Designing a nanobody against a RelE/ParE family toxin

The target is a type II toxin-antitoxin system RelE/ParE family toxin from Gammaproteobacteria: MRIFKTSHFSKWANKEGLSDETLLLAVSEIESGLVDADLGGNVYKKRVATNNRGKSGGSRTLLAYKAGNKAFFVYGFAKNARSNVTQIELKALKALAKELLIYSNKELVNAITYGEIVEVLQND

The starting nanobody, numbered sequentially along its chain: QVQLVESGGGLVQAGGSLRLSCAASGRTFRLYNTGWFRQAPGKEREFVAAINSLFGSTYYADSVKGRFTISRDNAKNTVYLQMNSLKPEDTAVYYCAAVLAFGGPVPSPDDYRYWGQGTQVTVSS

Here is the predicted structure of the unmutated complex.
């Protein structure tokens, strides 16, 4: 499984204290069908807790595109900041998911080189 | 994955108009939010306008609202900035920039990953 963050998501996750280890666990759970919602179009909603205890009771909701051997984290929010994505946002997420999940290895390498996405390093 | 080339800059009198073009290459351009930024000498690059790639929603800095219009022609892979009622303070190098869609257009230059070379706009009083 190859796991990526958009650079925008990566910046947000760092501010929120979300580790790559938390993202790896979230993808493992999504692979097992343990999701908070299946939004269709290979888009999944997953709630995670932060390791930052100063935000107790504040979970983070992550939106991930997942199909085959790839997953992309593209959006996240604190539960107290908003309750959900709009129907308009969801439609856009599904369109984006369709394109990102068919990226070739060359397209992925280029996107990483330009800092557009970051690969989550896994223990190999 | 996207290359951007600006054109349409030049010298214009205050109150005049210019139309900037940003030609894009790359088969995934429609996945990119696109924006215009500007930088006057000795100042930081500042947000001007952005357009969401999927919905066409537009966003403007307060200093240009009502005077500038961003638009997009997907058939030509081109984004435009129509600048009307130009003022001397609009003098700057104008840059086209792109970032992968979603997360919304953001005013910060730090969020954009692909940049054009810039085109000079000079507004004389």
């Amino acid at each position: 499984m190859r796991i990526f963050k958009t650079s925008h998501f990566s910046k947000w996750a760092n501010k929120e204290g979300l580790s790559d280890e938390t993202l790896l666990l979230a993808v493992s759970e999504i692979e097992s069908g343990l999701v908070d919602a299946d939004l269709g179009g290979n888009v999944y909603k997953k709630r995670v807790a932060t390791n930052n205890r100063g935000k107790s009771g504040g979970s983070r909701t992550l939106l991930a595109y997942k199909a085959g051997n790839k997953a992309f984290f593209v959006y996240g929010f604190a539960k107290n900041a908003r309750s959900n994505v709009t129907q308009i946002e969801l439609k856009a997420l599904k369109a984006l998911a369709k394109e990102l999940l068919i990226y070739s290895n060359k397209e992925l390498v280029n996107a990483i080189t330009y800092g557009e996405i970051v690969e989550v390093l896994q223990n190999d | 994955q996207v290359q951007l080339v600006e054109s349409g800059g030049g010298l214009v009198q205050a109150g005049g108009s210019l139309r900037l073009s940003c030609a894009a290459s790359g088969r995934t351009f429609r996945l990119y939010n696109t924006g215009w930024f500007r930088q006057a000498p000795g100042k930081e690059r500042e947000f001007v306008a952005a357009i969401n790639s999927l919905f066409g929603s537009t966003y403007y800095a307060d200093s240009v609202k009502g005077r500038f219009t961003i638009s997009r022609d997907n058939a030509k892979n081109t984004v435009y900035l129509q600048m009307n009622s130009l003022k001397p303070e609009d003098t700057a190098v104008y840059y086209c920039a792109a970032v992968l869609a979603f997360g919304g257009p953001v005013p910060s230059p730090d969020d954009y990953r692909y940049w054009g070379q810039g085109t000079q706009v000079t507004v004389s009083s």

All structures and outcomes here are computed predictions, and none has been measured in an experiment.

1. The starting binder is the first template, the best design so far, and its placement on the target is uncertain. Will L100D, in its CDR3, improve, impair or maintain binding? It likely impairs it. Exchanging a hydrophobic side chain for a charged one leaves the placement unresolved, so contacts cannot explain the loss. The template stays.

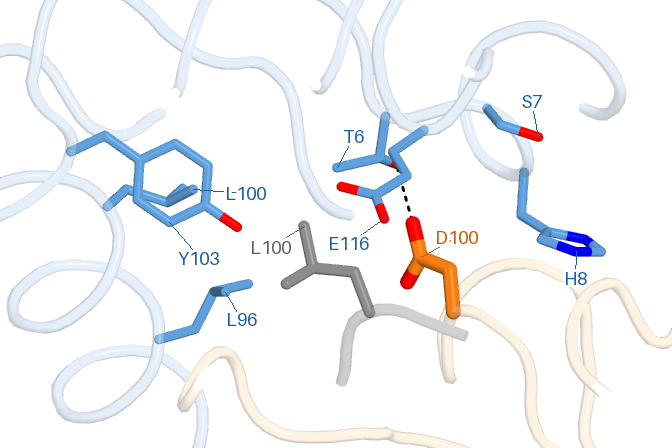
Binder L100D near target H8, L96 and E116, with the old side chain gray, the new one orange and target residues blue. The close-ups each come from a single predicted structure, whose polar contacts are dashed; the discussion ignores those that don't recur across predictions.

2. Neither binder L31 in CDR1 nor G103 in CDR3 has reliable contacts to go on. Do L31R and G103D together enhance binding? No, they are predicted to reduce it, and both are dropped. The design still has no dependable position on the target, and neither new charge can be blamed alone.

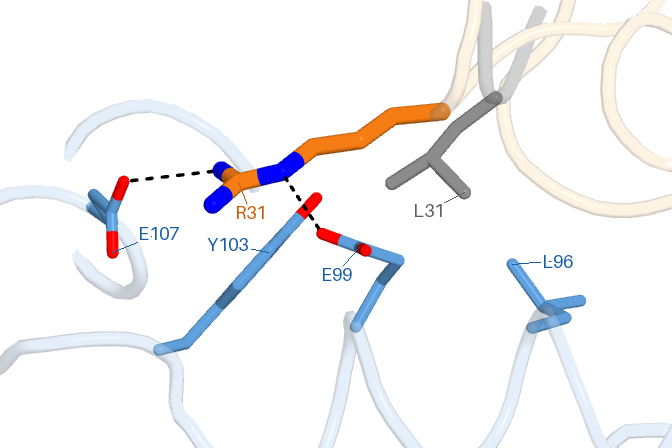
Binder L31R with target L96, E99, Y103 and E107.

3. The partners of binder F102 in CDR3 are likewise unknown. Is F102Y worth making? Probably, as a gain in binding is predicted, and this design becomes the template. The binder now has a credible placement, with Y102 against target H8 on a helix and Y75 on a strand. The added hydroxyl may suit these partly polar rings, though no hydrogen bond from it is seen.

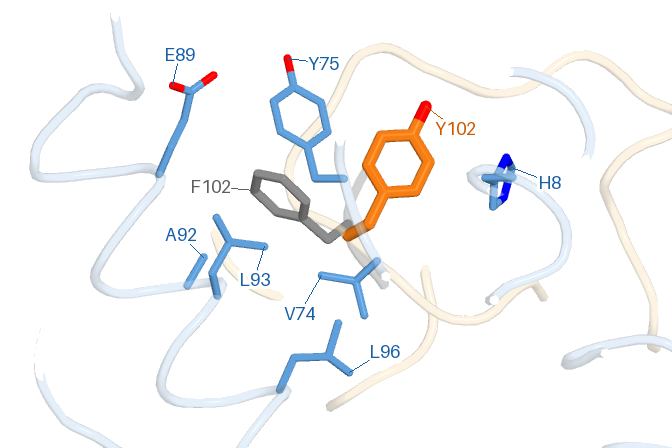
Binder F102Y with target residues including H8 and Y75.

4. Binder L31 lies against target L96 and E99, while D111 in CDR3 forms a salt bridge with target K11. Would you keep L31H with D111E? Drop the pair, since predicted binding suffers. The placement becomes uncertain again. A polar histidine may fit poorly against the target's leucine, but the longer acid could also contribute.

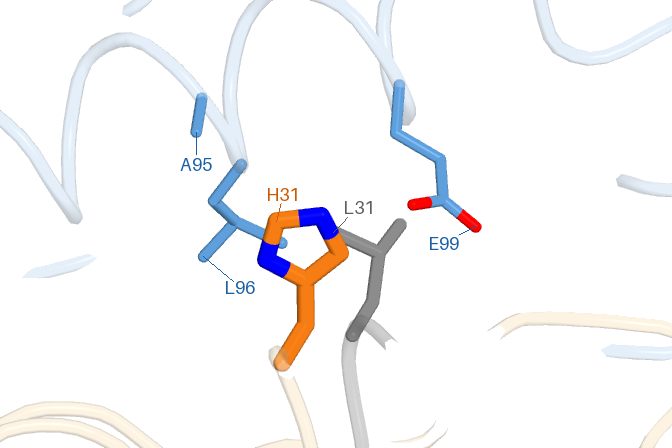
Binder L31H with target A95, L96 and E99.

5. Binder F55 in CDR2 rests on the helical target residues I88, E89 and A92. Will F55W improve, impair or maintain binding? It likely maintains it, and the template is unchanged. Tryptophan meets the same residues, which suggests that the larger ring fits but finds nothing more to grip.

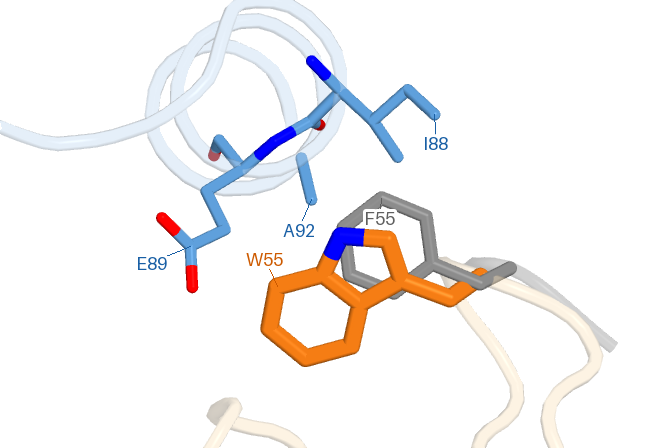
Binder F55W with target I88, E89 and A92.

6. Binder Y32 in CDR1 lies against E116, in a target loop, and hydrogen-bonds to it. Does Y32T enhance binding? No, the prediction is weaker binding, so tyrosine stays. The binder can no longer be placed reliably. Threonine also has a hydroxyl, but probably lacks the reach and broad surface of the ring.

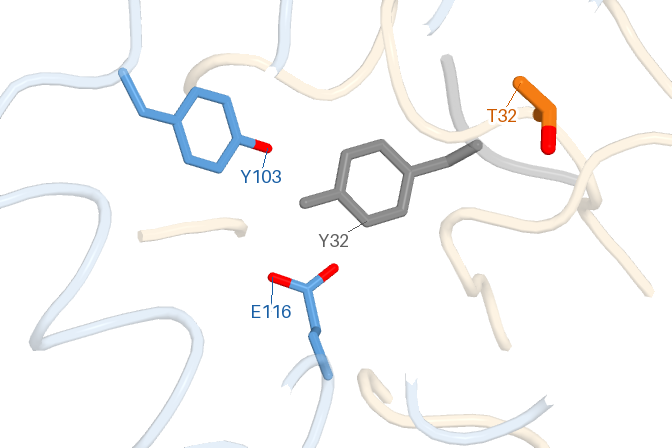
Binder Y32T, laid onto the template's pose, with target Y103 and E116.

7. In CDR3, binder G103 only grazes target E89, while R113 contacts target G115 and E116 and hydrogen-bonds to the G115 backbone. Are G103F and R113N worth making together? Probably so: predicted binding rises, and this is the new template. F103 lies against target Y75, E89 and L93, and N113 retains the backbone bond, although binder F55 loses touch with target A92. A ring filling the space beside glycine is a plausible cause, but neither replacement is tested alone.

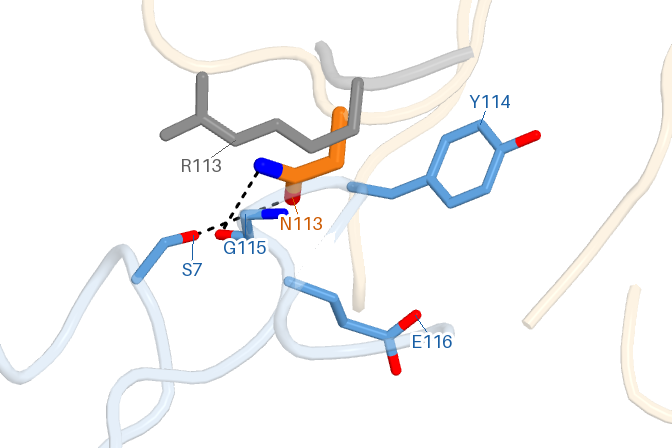
Binder R113N with target S7, Y114, G115 and E116.

8. Binder S108 in CDR3 makes no lasting contact with the target. Would you keep S108E or drop it? Either would do, as predicted binding hardly shifts, and the template retains serine. Glutamate finds no steady partner either, so its charge probably just faces solvent.

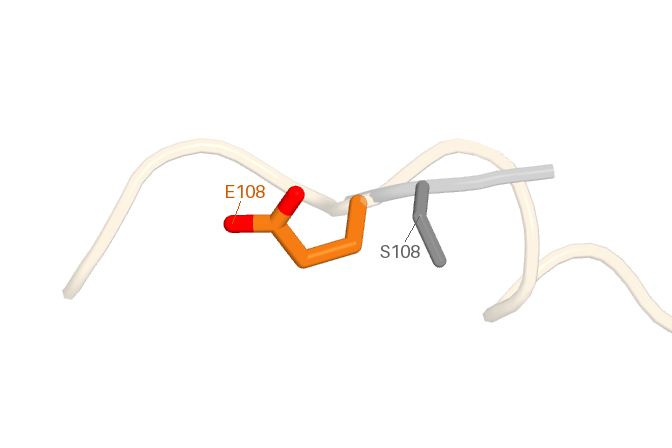
Binder S108E, with no target residue near enough to draw.

9. Binder D110 in CDR3 only brushes target K11. Will D110E improve, impair or maintain binding? It likely maintains it, leaving the template as it is. The longer acid makes the same faint contact and gains no salt bridge.

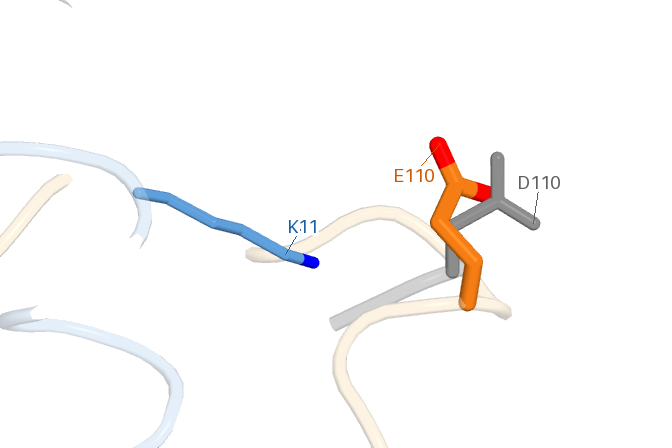
Binder D110E with target K11.

10. Binder D110 thus still sits at the fringe of target K11. Does D110V enhance binding? No, predicted binding is essentially unaltered, and aspartate stays. Valine has no persistent target contact, so the charge here appears to contribute little.

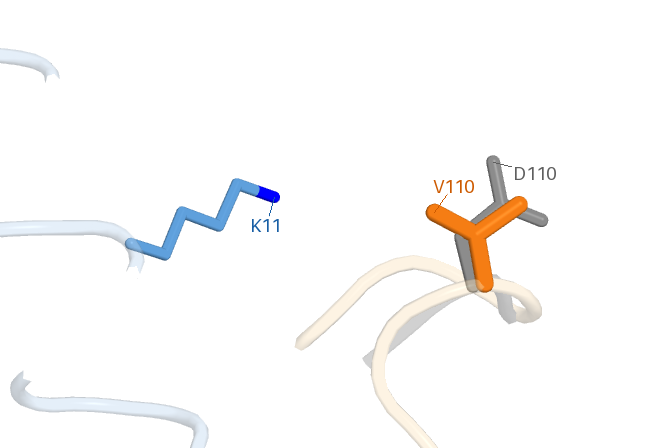
Binder D110V with target K11.

11. Binder A101 in CDR3 has no steady partner on the target. Is A101L worth making? Very probably, because a large gain in binding is predicted, and the design becomes the template. Leucine reaches A92 on the target helix. It likely covers a hydrophobic surface that alanine is too short to reach, helped by the room that the small A92 leaves.

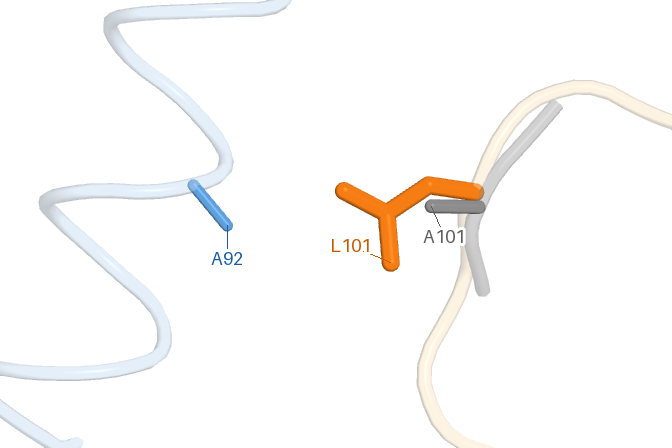
Binder A101L with target A92.

12. Binder T28 in CDR1 touches target E99, and L54 in CDR2 touches target I88 and A92. Would you keep T28A with L54V? Keep them, since predicted binding improves, making this the template. A28 still meets E99, V54 keeps A92 but gives up I88, and binder L101 gains target L96. Smaller side chains may let the loops settle better against the helix, though the credit cannot be divided.

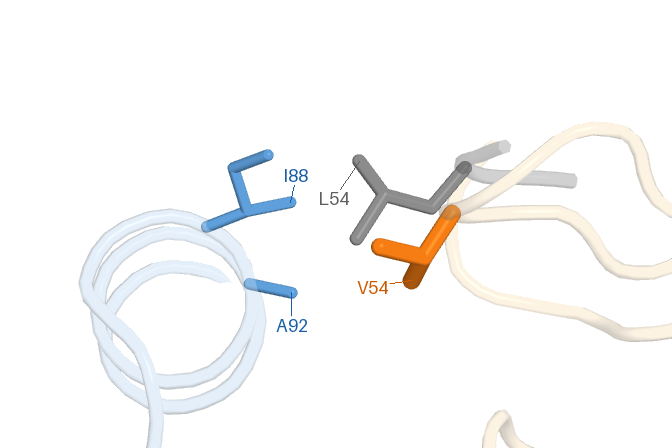
Binder L54V with target I88 and A92.

13. Binder R30 in CDR1 has no stable target contact, and V99 in CDR3 just skims target S7. Will R30S with V99T improve, impair or maintain binding? The pair likely maintains it and is not carried forward. S30 remains unengaged. T99 and the backbone of binder L100 both form hydrogen bonds to target H8, but binder N113 loses its bond to target S7, so gains and losses may cancel.

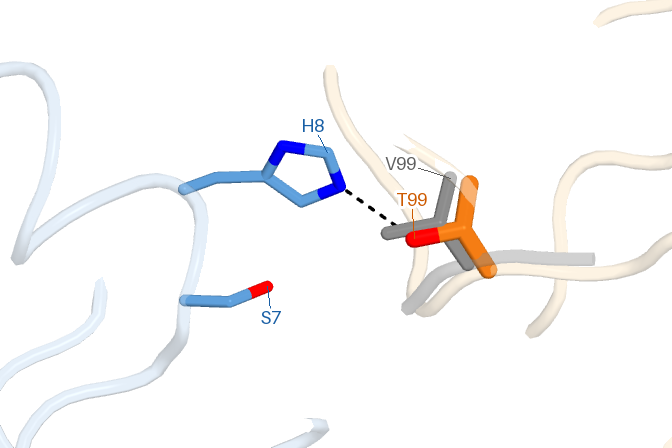
Binder V99T with target S7 and H8.

14. Binder Y32 still leans on target E116 and hydrogen-bonds to it. Does Y32L enhance binding? No, it is predicted to reduce it sharply, and the template stands. Leucine cannot make that bond and holds no steady contact. Binder Q1, in the framework, also loses its interactions with target Y103, E107 and N110, suggesting that tyrosine helps position this whole edge of the interface.

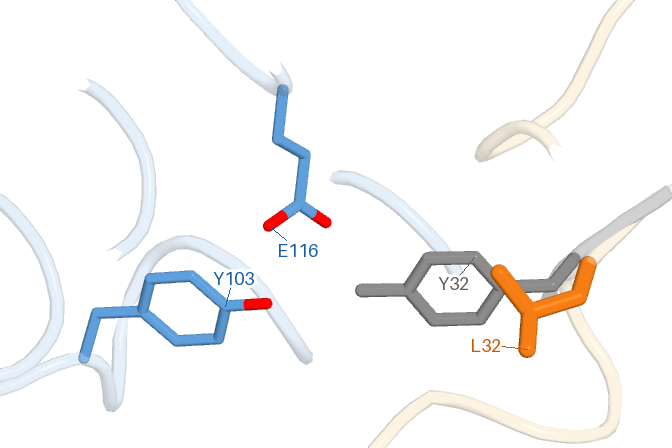
Binder Y32L with target Y103 and E116.

15. Binder D111 has its salt bridge to target K11. Is D111S worth making? Not for binding, as no real change is expected, and the template keeps aspartate. Serine has only glancing contact with target S7 and K11. The bridge seems dispensable, perhaps because water competes for both charges. This hints that L31H mattered more in design 4, although glutamate at 111 is never tested alone.

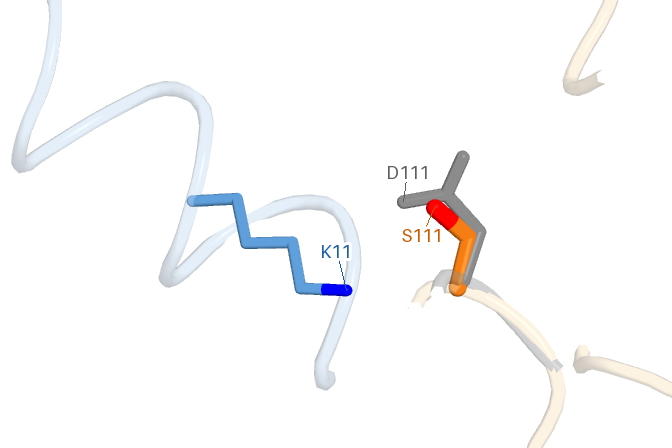
Binder D111S with target K11.

16. Binder Y32 bonds to target E116, and F103 now covers target Y75, E89, A92 and L93. Would you keep Y32K with F103V? Drop them, because predicted binding falls steeply. The binder shifts, K32 finds no steady partner despite its positive charge, and V103 meets target A92, L93 and L96. Binder Q1 trades target Y103, E107 and N110 for Y114, while binder R30 gains target Y103 and a salt bridge to E107. These new contacts apparently cannot offset losing both rings, whose separate costs are unknown.

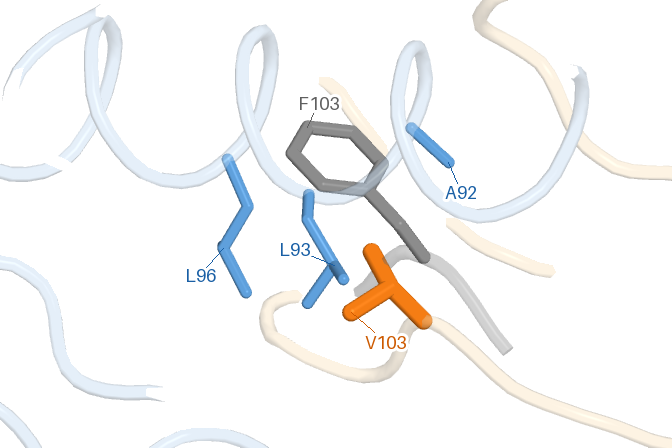
Binder F103V with target A92, L93 and L96, the old binder laid onto the new pose.

17. Alongside the bond from binder Y32 to target E116, binder D110 now shows a backbone hydrogen bond with target K11. Will Y32H with D110S improve, impair or maintain binding? The pair likely impairs it greatly and is dropped. H32 still bonds to E116 but no longer lies against it, and S110 only grazes K11. Binder L100 gains contact with the target's own L100, while binder Q1 loses target Y103 and N110. Since position 110 tolerates earlier replacements, histidine is the likelier cause, suggesting that a hydrogen bond alone cannot stand in for tyrosine.

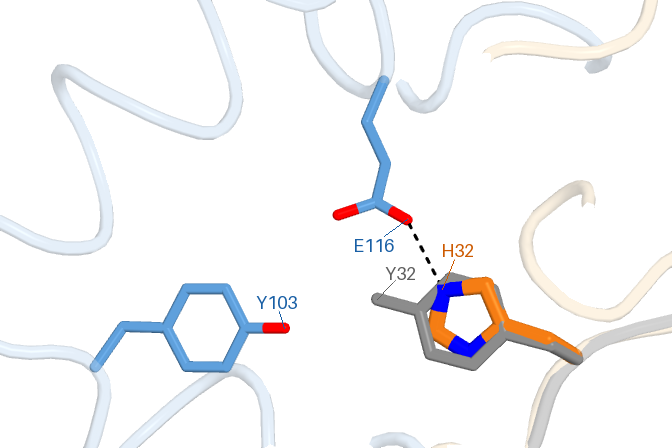
Binder Y32H with target Y103 and E116.

The best overall is design 12, which carries T28A, L54V, A101L, F102Y, G103F and R113N. It has a confidently modelled interface and is predicted to bind far better than the start: QVQLVESGGGLVQAGGSLRLSCAASGRAFRLYNTGWFRQAPGKEREFVAAINSVFGSTYYADSVKGRFTISRDNAKNTVYLQMNSLKPEDTAVYYCAAVLLYFGPVPSPDDYNYWGQGTQVTVSS

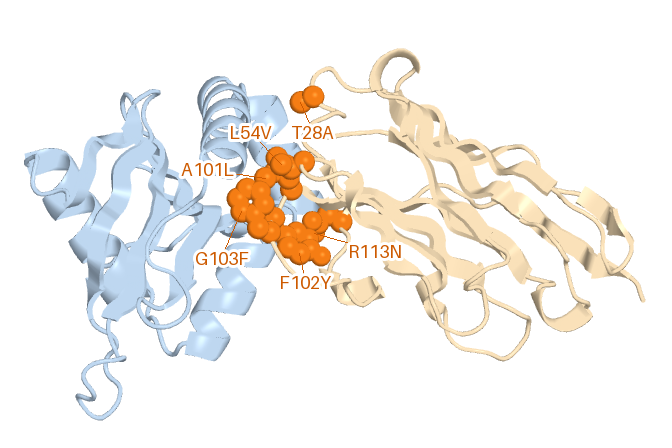
The final complex, with the target pale blue, the binder pale orange and side chains that differ from the start as orange spheres.

The predictions favor hydrophobic cover for the target helix from I88 to L96. Leucine at binder 101 gives the largest gain, with L31, V54, F55, L100 and F103 sharing that surface. They also favor tyrosine at binder 102, against target H8, and at binder 32, where both ring and hydroxyl appear to serve target E116.

Polar side chains suit the modelled rim: binder Q1 meets target Y103, E107 and N110, binder R27 forms salt bridges with target E99 and E107, and binder N113 and Y114 hydrogen-bond around target Y114 to E116. Acids at binder 108, 110 and 111 offer little predicted benefit. The predictions argue against replacing binder Y32, against aspartate at binder 100 and, less certainly because they come only in pairs, against polar or smaller replacements for binder L31 and F103.